# A nanobody against a Pseudoalteromonas STAS domain

The starting design is a 115-residue nanobody that rests its three CDR loops on two helical stretches and nearby loop residues of its target, a STAS domain-containing protein from Pseudoalteromonas. All structures and binding effects here are model predictions, so experiments might show otherwise.

Target sequence: MKFKAHGLWRVHIENTTIYVALKGGFNREGVIDFQSDIIKRVMSEPTPCDSAVLNLSEFEMGTPDSLEATKEYFEGVKQRGYKWVDYIGVNPIAQYNLKQLWQGAKTEICFYPDEQAYIDAKPEHIKPLTELSQIRFEHPH

Starting design: QLQLVESGGGLVQAGGSMRLSCAASRNIAYFLVGWHRQAPGKQRELVAKIIESVTFYADSVKGRFTISRDNTKNTVYLQMNSLKVEDTAVYYCAAFNFKSRKTYWGQGTQVTVSS

In silico complex, binder last:
């Protein structure tokens, strides 16, 4: 039985950095749709992205099958040559899981408790995060 | 060092089909691989690209062309259906290594579509 895809996101790319915000709970179908959309957006750029900012402050626990889809997605993500990834609004349990997913990659990952803390530390991201906030959360399927 | 060799080009009548192959000298499973084309007097343009199982197509070829890969053979394919005279070009395979951020190009294969 195939389930309706769940999960919402918004995406803004500036230079070679992709900015993503996730909202709601994701099931397996939602993770697959998210992966496909992100890759298509990156593939539309003249130069593939080498860095990312992910705001997970509105992200909710997904279904059990979404974890398996996430692990499958990370097998490819770890090969994309990301220099760094910054996470916003990730609780300690999710931080542990993300650290395990990134294990073995040379990507530098950092965690920030909320967007205000992030832009205080890295004010260069104020403009692209403002652009991201103007985009509607949706499932662009 | 990566070498790419295109094959499968030739002459075909409009409405016909053709499959191009791009054989790589080593594993390209996680590379961004694409087909580009250059018609006489025109700039080289993207046709299709693939990373893992995710594909992207130029609007001019959507629904007619299919990019695919066989990682056991280090080969990427372009299936071209419903060919038009406007598809006449030299077709190039390109592979982008995300880690080195270098792009490797093949020598190209001629596709000629006659009316």

Numbering runs sequentially along each chain. CDR2 lies along the target helix bearing Ile39 and Met43, CDR1 reaches the one bearing Gln79, and CDR3 spans from there to target Pro48. Each step makes one substitution in the best design so far.

## The loops around the site

Problem: Binder Thr55 in CDR2 only grazes target Lys40 and Met43. Does p.Thr55Gln leave the target held more firmly?

Solution: No, the predicted hold is about as firm, and the starting design stays. The glutamine finds no lasting contact, which suggests this position contributes little.

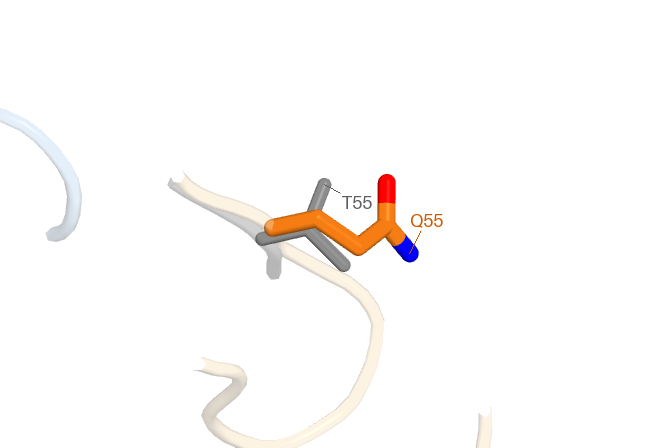
Close-up of p.Thr55Gln, with the old side chain gray and the new one orange; target residues, blue in close-ups, are too distant to appear here. These views use one predicted model apiece and draw its polar contacts as dashes; the discussion ignores those that don't recur across predictions.

Problem: Binder Arg101 in CDR3 hydrogen-bonds to the backbone of target Pro48. Does binding survive p.Arg101Tyr intact?

Solution: No, predicted binding weakens sharply. The variant has no reliable placement on the target. Tyrosine probably cannot reproduce arginine's flexible reach to a backbone carbonyl.

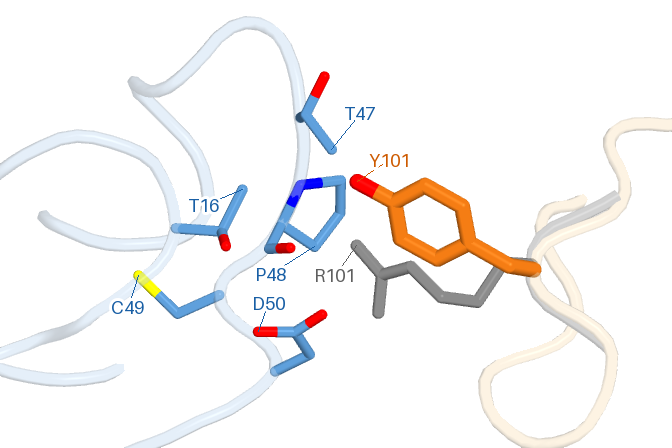
The p.Arg101Tyr variant laid onto the earlier pose, near target Pro48, Cys49 and Asp50.

Problem: Binder Leu32 in CDR1 rests against target Met43. Should p.Leu32Thr be carried forward?

Solution: No, it is predicted to undermine binding severely. How the variant sits is uncertain, but the shorter, more polar threonine is plausibly a poor partner for a greasy methionine.

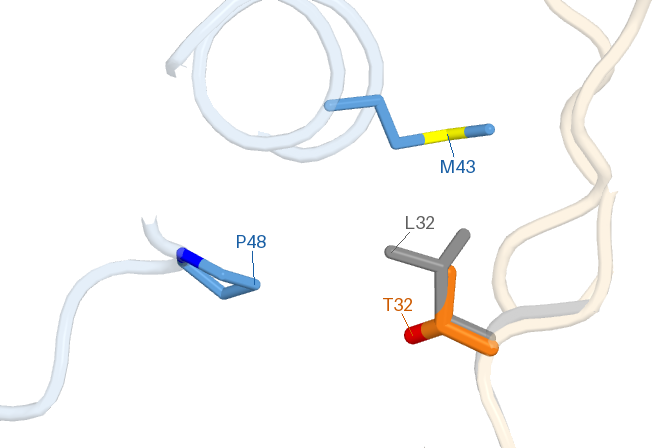
The p.Leu32Thr variant laid onto the earlier pose, with target Met43 and Pro48.

Problem: Binder Lys99 in CDR3 lies against target Gln79 and hydrogen-bonds to it. Does the p.Lys99Leu variant bind more tightly?

Solution: Yes, modelled binding is tighter, and this becomes the best design so far. Leucine keeps the packing without the hydrogen bond, while binder Leu32 loses target Met43 and binder Ile51 loses target Arg80. The contacts do not explain the gain, though removing a positive charge near target Lys78 and Arg80 may help.

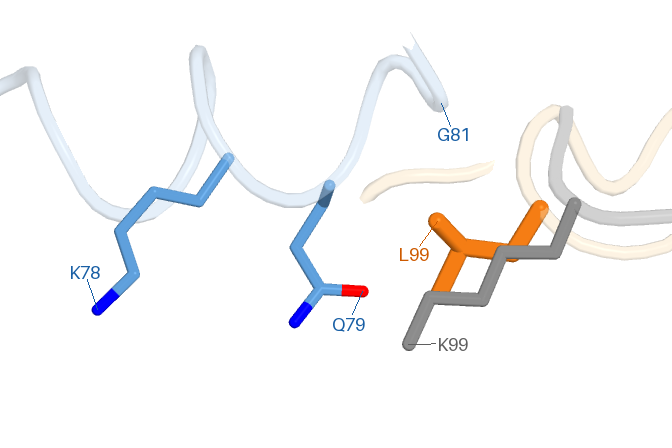
Close-up of p.Lys99Leu with target Lys78, Gln79 and Gly81.

## Target Arg80 and its neighbours

Problem: Binder Glu52 in CDR2 forms a salt bridge with target Arg80. What is the expected outcome of p.Glu52Asp?

Solution: Binding is expected to be impaired. Aspartate keeps the salt bridge, so charge alone seems insufficient; its shorter side chain may meet the arginine at a less favorable angle.

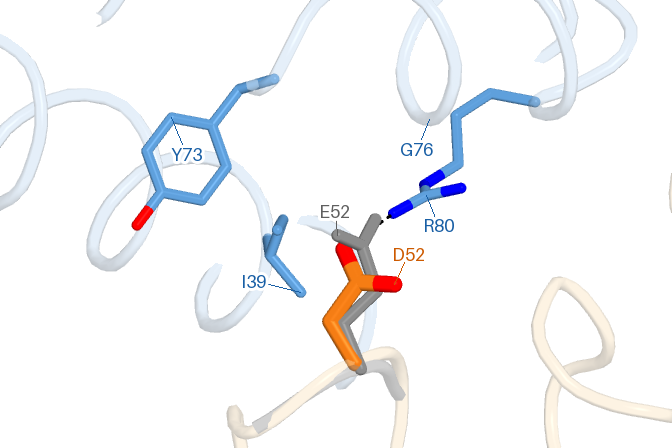
Close-up of p.Glu52Asp with target Ile39, Tyr73, Gly76 and Arg80.

Problem: Binder Leu99 leans on target Gln79. Is the binder improved by p.Leu99Tyr?

Solution: It appears not; predicted binding worsens. Tyrosine touches target Gln79 and Gly81 and hydrogen-bonds to the backbone of target Lys78. These added contacts leave the decline unexplained, although a compact nonpolar side chain may simply fit better.

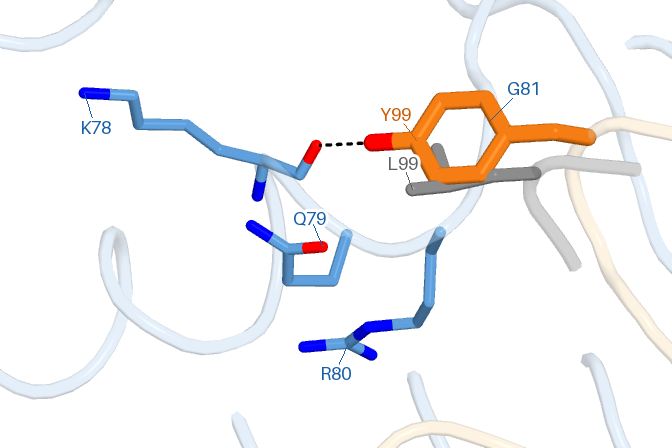
Close-up of p.Leu99Tyr with target Lys78, Gln79, Arg80 and Gly81.

Problem: In the best design so far, binder Arg101 hydrogen-bonds to the backbone of target Cys49. Does p.Arg101Ile give a firmer hold?

Solution: No, the computed hold is much less firm, and no trustworthy bound arrangement emerges. Isoleucine's side chain cannot donate a hydrogen bond. Together with the tyrosine result, this suggests a need for a long, positively charged donor.

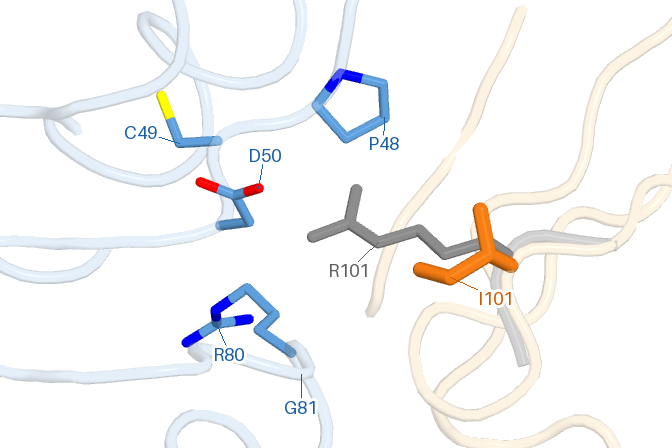
The p.Arg101Ile variant laid onto the earlier pose, near target Pro48, Cys49, Asp50 and Arg80.

## CDR1 and the helix at target Gly76

Problem: Binder Tyr30 in CDR1 lies across target Glu75, Gly76 and Gln79. Does binding come through p.Tyr30His intact?

Solution: No, it is predicted to weaken. Histidine retains only target Gln79, although binder Ile51 regains target Arg80 and binder Phe56 reaches target Ser44. The smaller ring probably covers less of the helix surface that glycine leaves open.

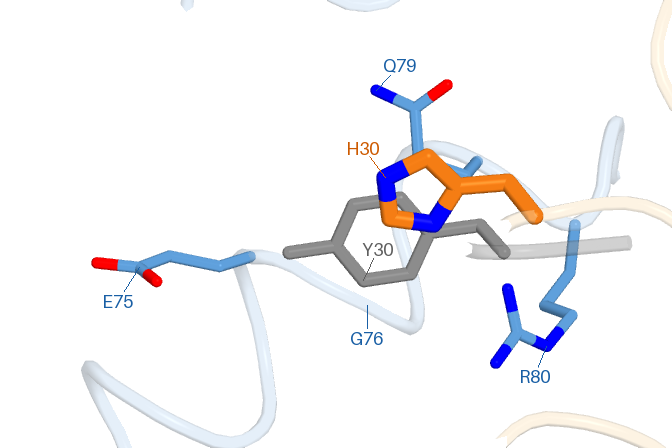
Close-up of p.Tyr30His with target Glu75, Gly76, Gln79 and Arg80.

Problem: Should p.Tyr30Asp, which replaces that same helix-covering ring with a short acid, go into affinity maturation?

Solution: No, it undermines modelled binding. Aspartate makes no stable contact, binder Val54 loses target Ser36 and Lys40, and binder Leu99 loses target Gln79. Binder Phe56 gains target Met43 and Ser44, suggesting that the nanobody shifts without the broad ring. Target Glu75 may also repel the acid.

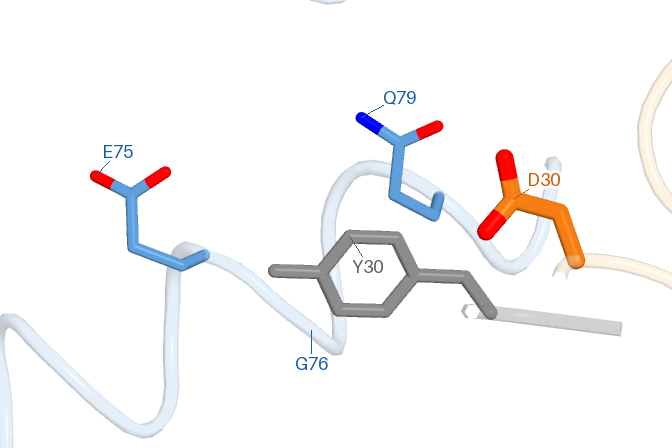
Close-up of p.Tyr30Asp with target Glu75, Gly76 and Gln79.

## CDR2 between the helices

Problem: Binder Ile50 in CDR2 just brushes target Met43. Does the p.Ile50Arg variant bind more tightly?

Solution: No, predicted binding is weaker. Arginine makes the same marginal contact, so the interface offers no explanation. Isoleucine may instead support the loop's own shape.

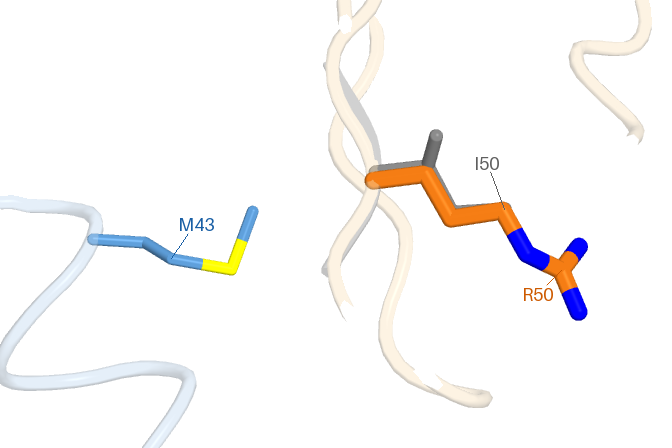
Close-up of p.Ile50Arg with target Met43.

Problem: Binder Ile51 in CDR2 sits against target Ile39 and Met43. What should be expected of p.Ile51Met?

Solution: Binding is expected to improve greatly, and the substitution is kept. Methionine retains both partners and adds target Val42 and Arg80. Binder Leu32, Glu52 and Phe98 also pick up target Met43, Ile39 and Val42, respectively. The flexible side chain may settle into this hydrophobic patch more comfortably than isoleucine does.

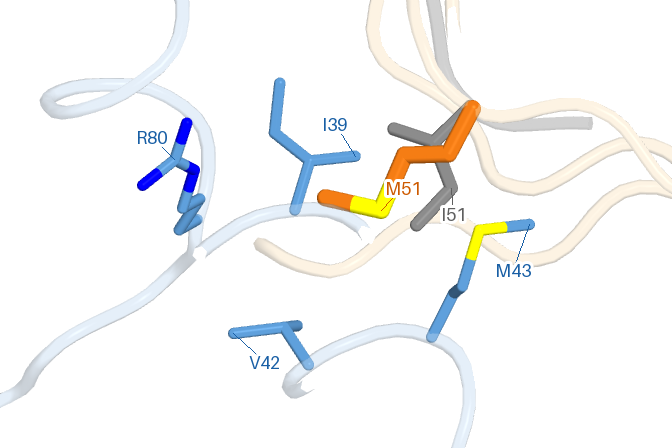
Close-up of p.Ile51Met with target Ile39, Val42, Met43 and Arg80.

Problem: Binder Glu52 now touches target Ile39 as well as pairing with target Arg80. Does p.Glu52Ser improve the binder?

Solution: It appears not; computed binding is far worse. Serine loses the salt bridge and hardly reaches target Ile39, while binder Met51 and Phe98 lose target Val42. The charge pair may help hold neighbouring contacts in place.

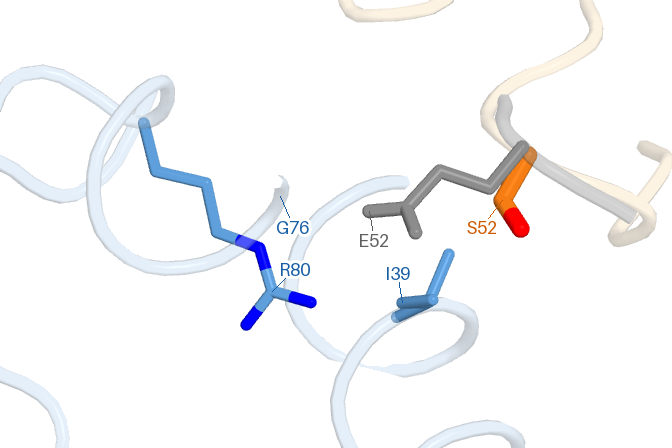
Close-up of p.Glu52Ser with target Ile39, Gly76 and Arg80.

Problem: Is the target held more firmly when p.Glu52Ile replaces the same salt-bridging glutamate with a hydrophobic residue?

Solution: No, the predicted hold is far weaker. Isoleucine still meets target Ile39, and binder Arg101 gains a hydrogen bond to the backbone of target Arg80, but binder Met51 loses target Val42. Packing apparently cannot replace the salt bridge.

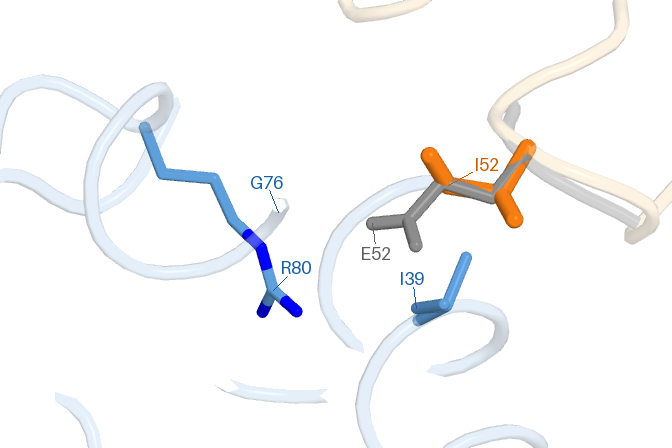
Close-up of p.Glu52Ile with target Ile39, Gly76 and Arg80.

## CDR2 around target Ile39 and Met43

Problem: Binder Phe56 in CDR2 makes only glancing contact with target Met43. Does binding survive p.Phe56Ile intact?

Solution: Yes, and it is predicted to improve, giving a new best design so far. Isoleucine nestles against target Lys40 and Met43. Its branched shape probably suits their aliphatic portions better than a flat ring does.

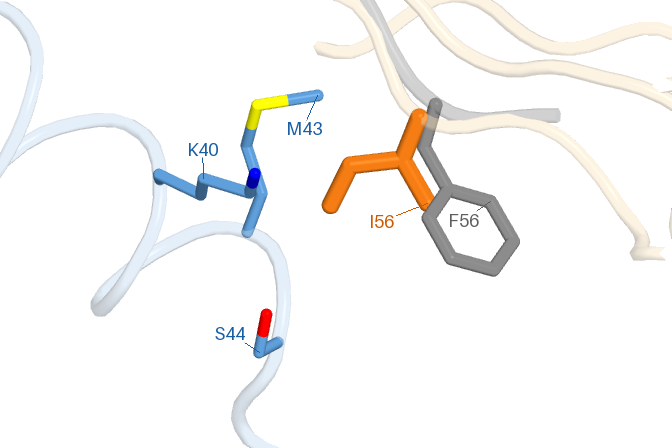
Close-up of p.Phe56Ile with target Lys40, Met43 and Ser44.

Problem: Binder Lys49 in CDR2 lies along target Met43 and hydrogen-bonds to its backbone. Should p.Lys49Val be carried forward?

Solution: No, it is expected to damage binding badly. The variant cannot be placed with confidence. Valine presumably lacks both the length to cover the methionine and the amino group to bond with its carbonyl.

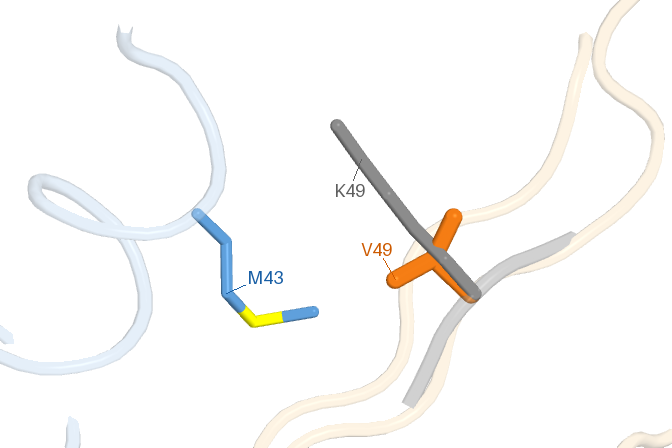
The p.Lys49Val variant laid onto the earlier pose, beside target Met43.

Problem: Binder Met51 contacts target Ile39, Val42, Met43 and Arg80. Does the p.Met51Val variant bind more tightly?

Solution: No, predicted binding is essentially unchanged, so methionine stays. Valine keeps only target Ile39 and Met43. Binder Glu52 loses target Ile39, binder Phe98 loses target Val42, and binder Ile56 gains target Ser44. Valine's contacts match those of the earlier isoleucine, so reach alone cannot explain methionine's earlier advantage. The surroundings also differ now, with binder Ile56 present.

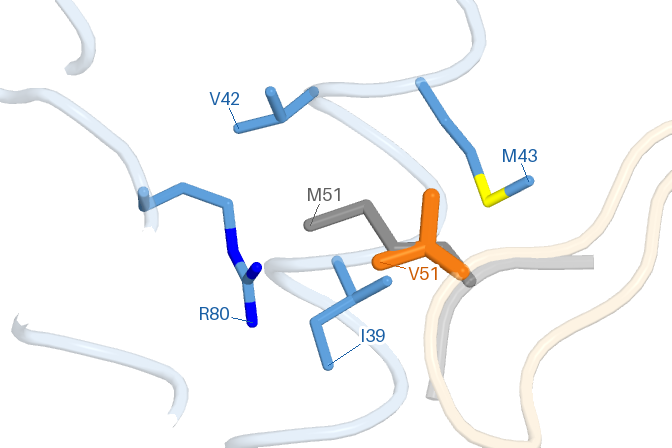
Close-up of p.Met51Val with target Ile39, Val42, Met43 and Arg80.

Problem: Binder Glu52 still touches target Ile39 and pairs with target Arg80. Is the binder improved by p.Glu52Tyr?

Solution: It appears not; modelled binding falls steeply. Tyrosine contacts target Ile39 and Gly76 and hydrogen-bonds to the latter's backbone, while binder Arg101 bonds to the backbone of target Arg80. However, binder Tyr30 loses target Glu75 and binder Met51 loses target Val42. The missing salt bridge is again the likely main cost.

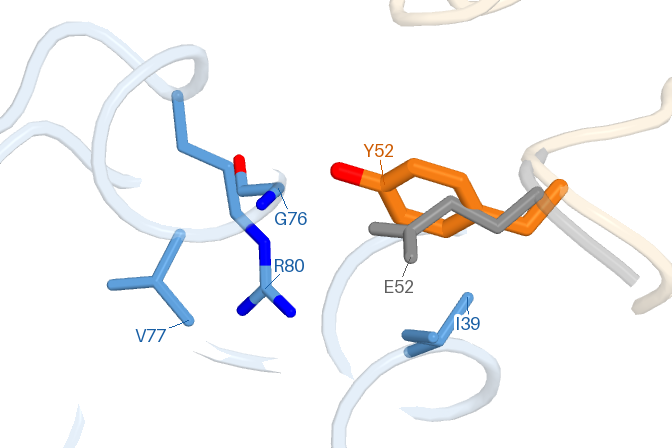
Close-up of p.Glu52Tyr with target Ile39, Gly76, Val77 and Arg80.

Problem: Binder Ile50 only skims target Met43. What outcome is expected from p.Ile50Phe?

Solution: Binding is expected to be impaired. Phenylalanine is no more engaged with the target, and binder Ile56 loses target Lys40. As with arginine, extra bulk here may disturb the set of CDR2.

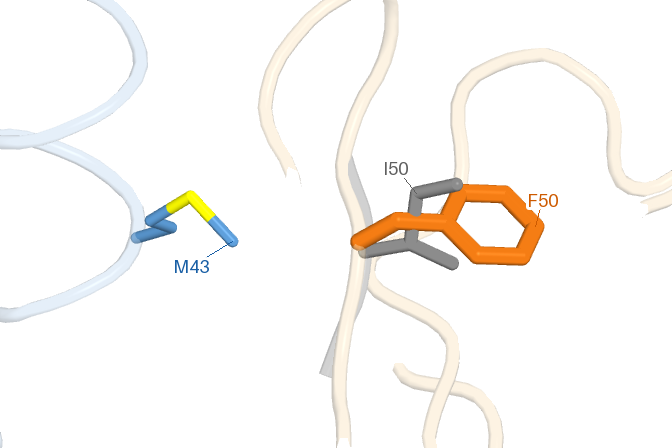
Close-up of p.Ile50Phe with target Met43.

## The whole interface

The best design overall combines p.Lys99Leu, p.Ile51Met and p.Phe56Ile. It is predicted to bind far better than the starting design, with a confidently modelled interface.

Final design: QLQLVESGGGLVQAGGSMRLSCAASRNIAYFLVGWHRQAPGKQRELVAKIMESVTIYADSVKGRFTISRDNTKNTVYLQMNSLKVEDTAVYYCAAFNFLSRKTYWGQGTQVTVSS

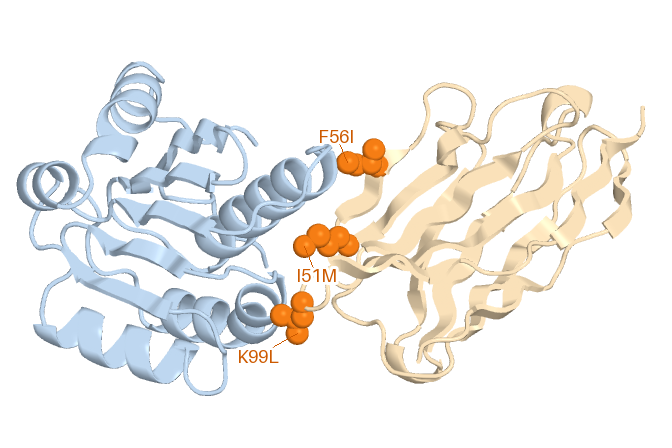
The final complex, with the target pale blue, the binder pale orange, and binder Met51, Ile56 and Leu99 as orange spheres.

The predictions favor nonpolar cover for the target surface around Ile39, Val42, Met43 and Pro48. The binder supplies it with leucine at 32, methionine or valine at 51 and isoleucine at 56, alongside the untested Val54, Phe96 and Phe98. Against the helix bearing target Gln79, they favor a broad tyrosine ring at binder position 30 and leucine at 99.

They also favor long, charged side chains at the polar anchors: binder Lys49 for the backbone of target Met43, binder Glu52 for target Arg80, and binder Arg101 for the target backbone at Pro48 or Cys49. Binder position 55 tolerates glutamine. On this computed evidence, the changes to avoid are replacing those anchors, even with aspartate at 52, putting smaller polar residues at 30 or 32, placing aromatic rings at 56 or 99, and enlarging binder Ile50.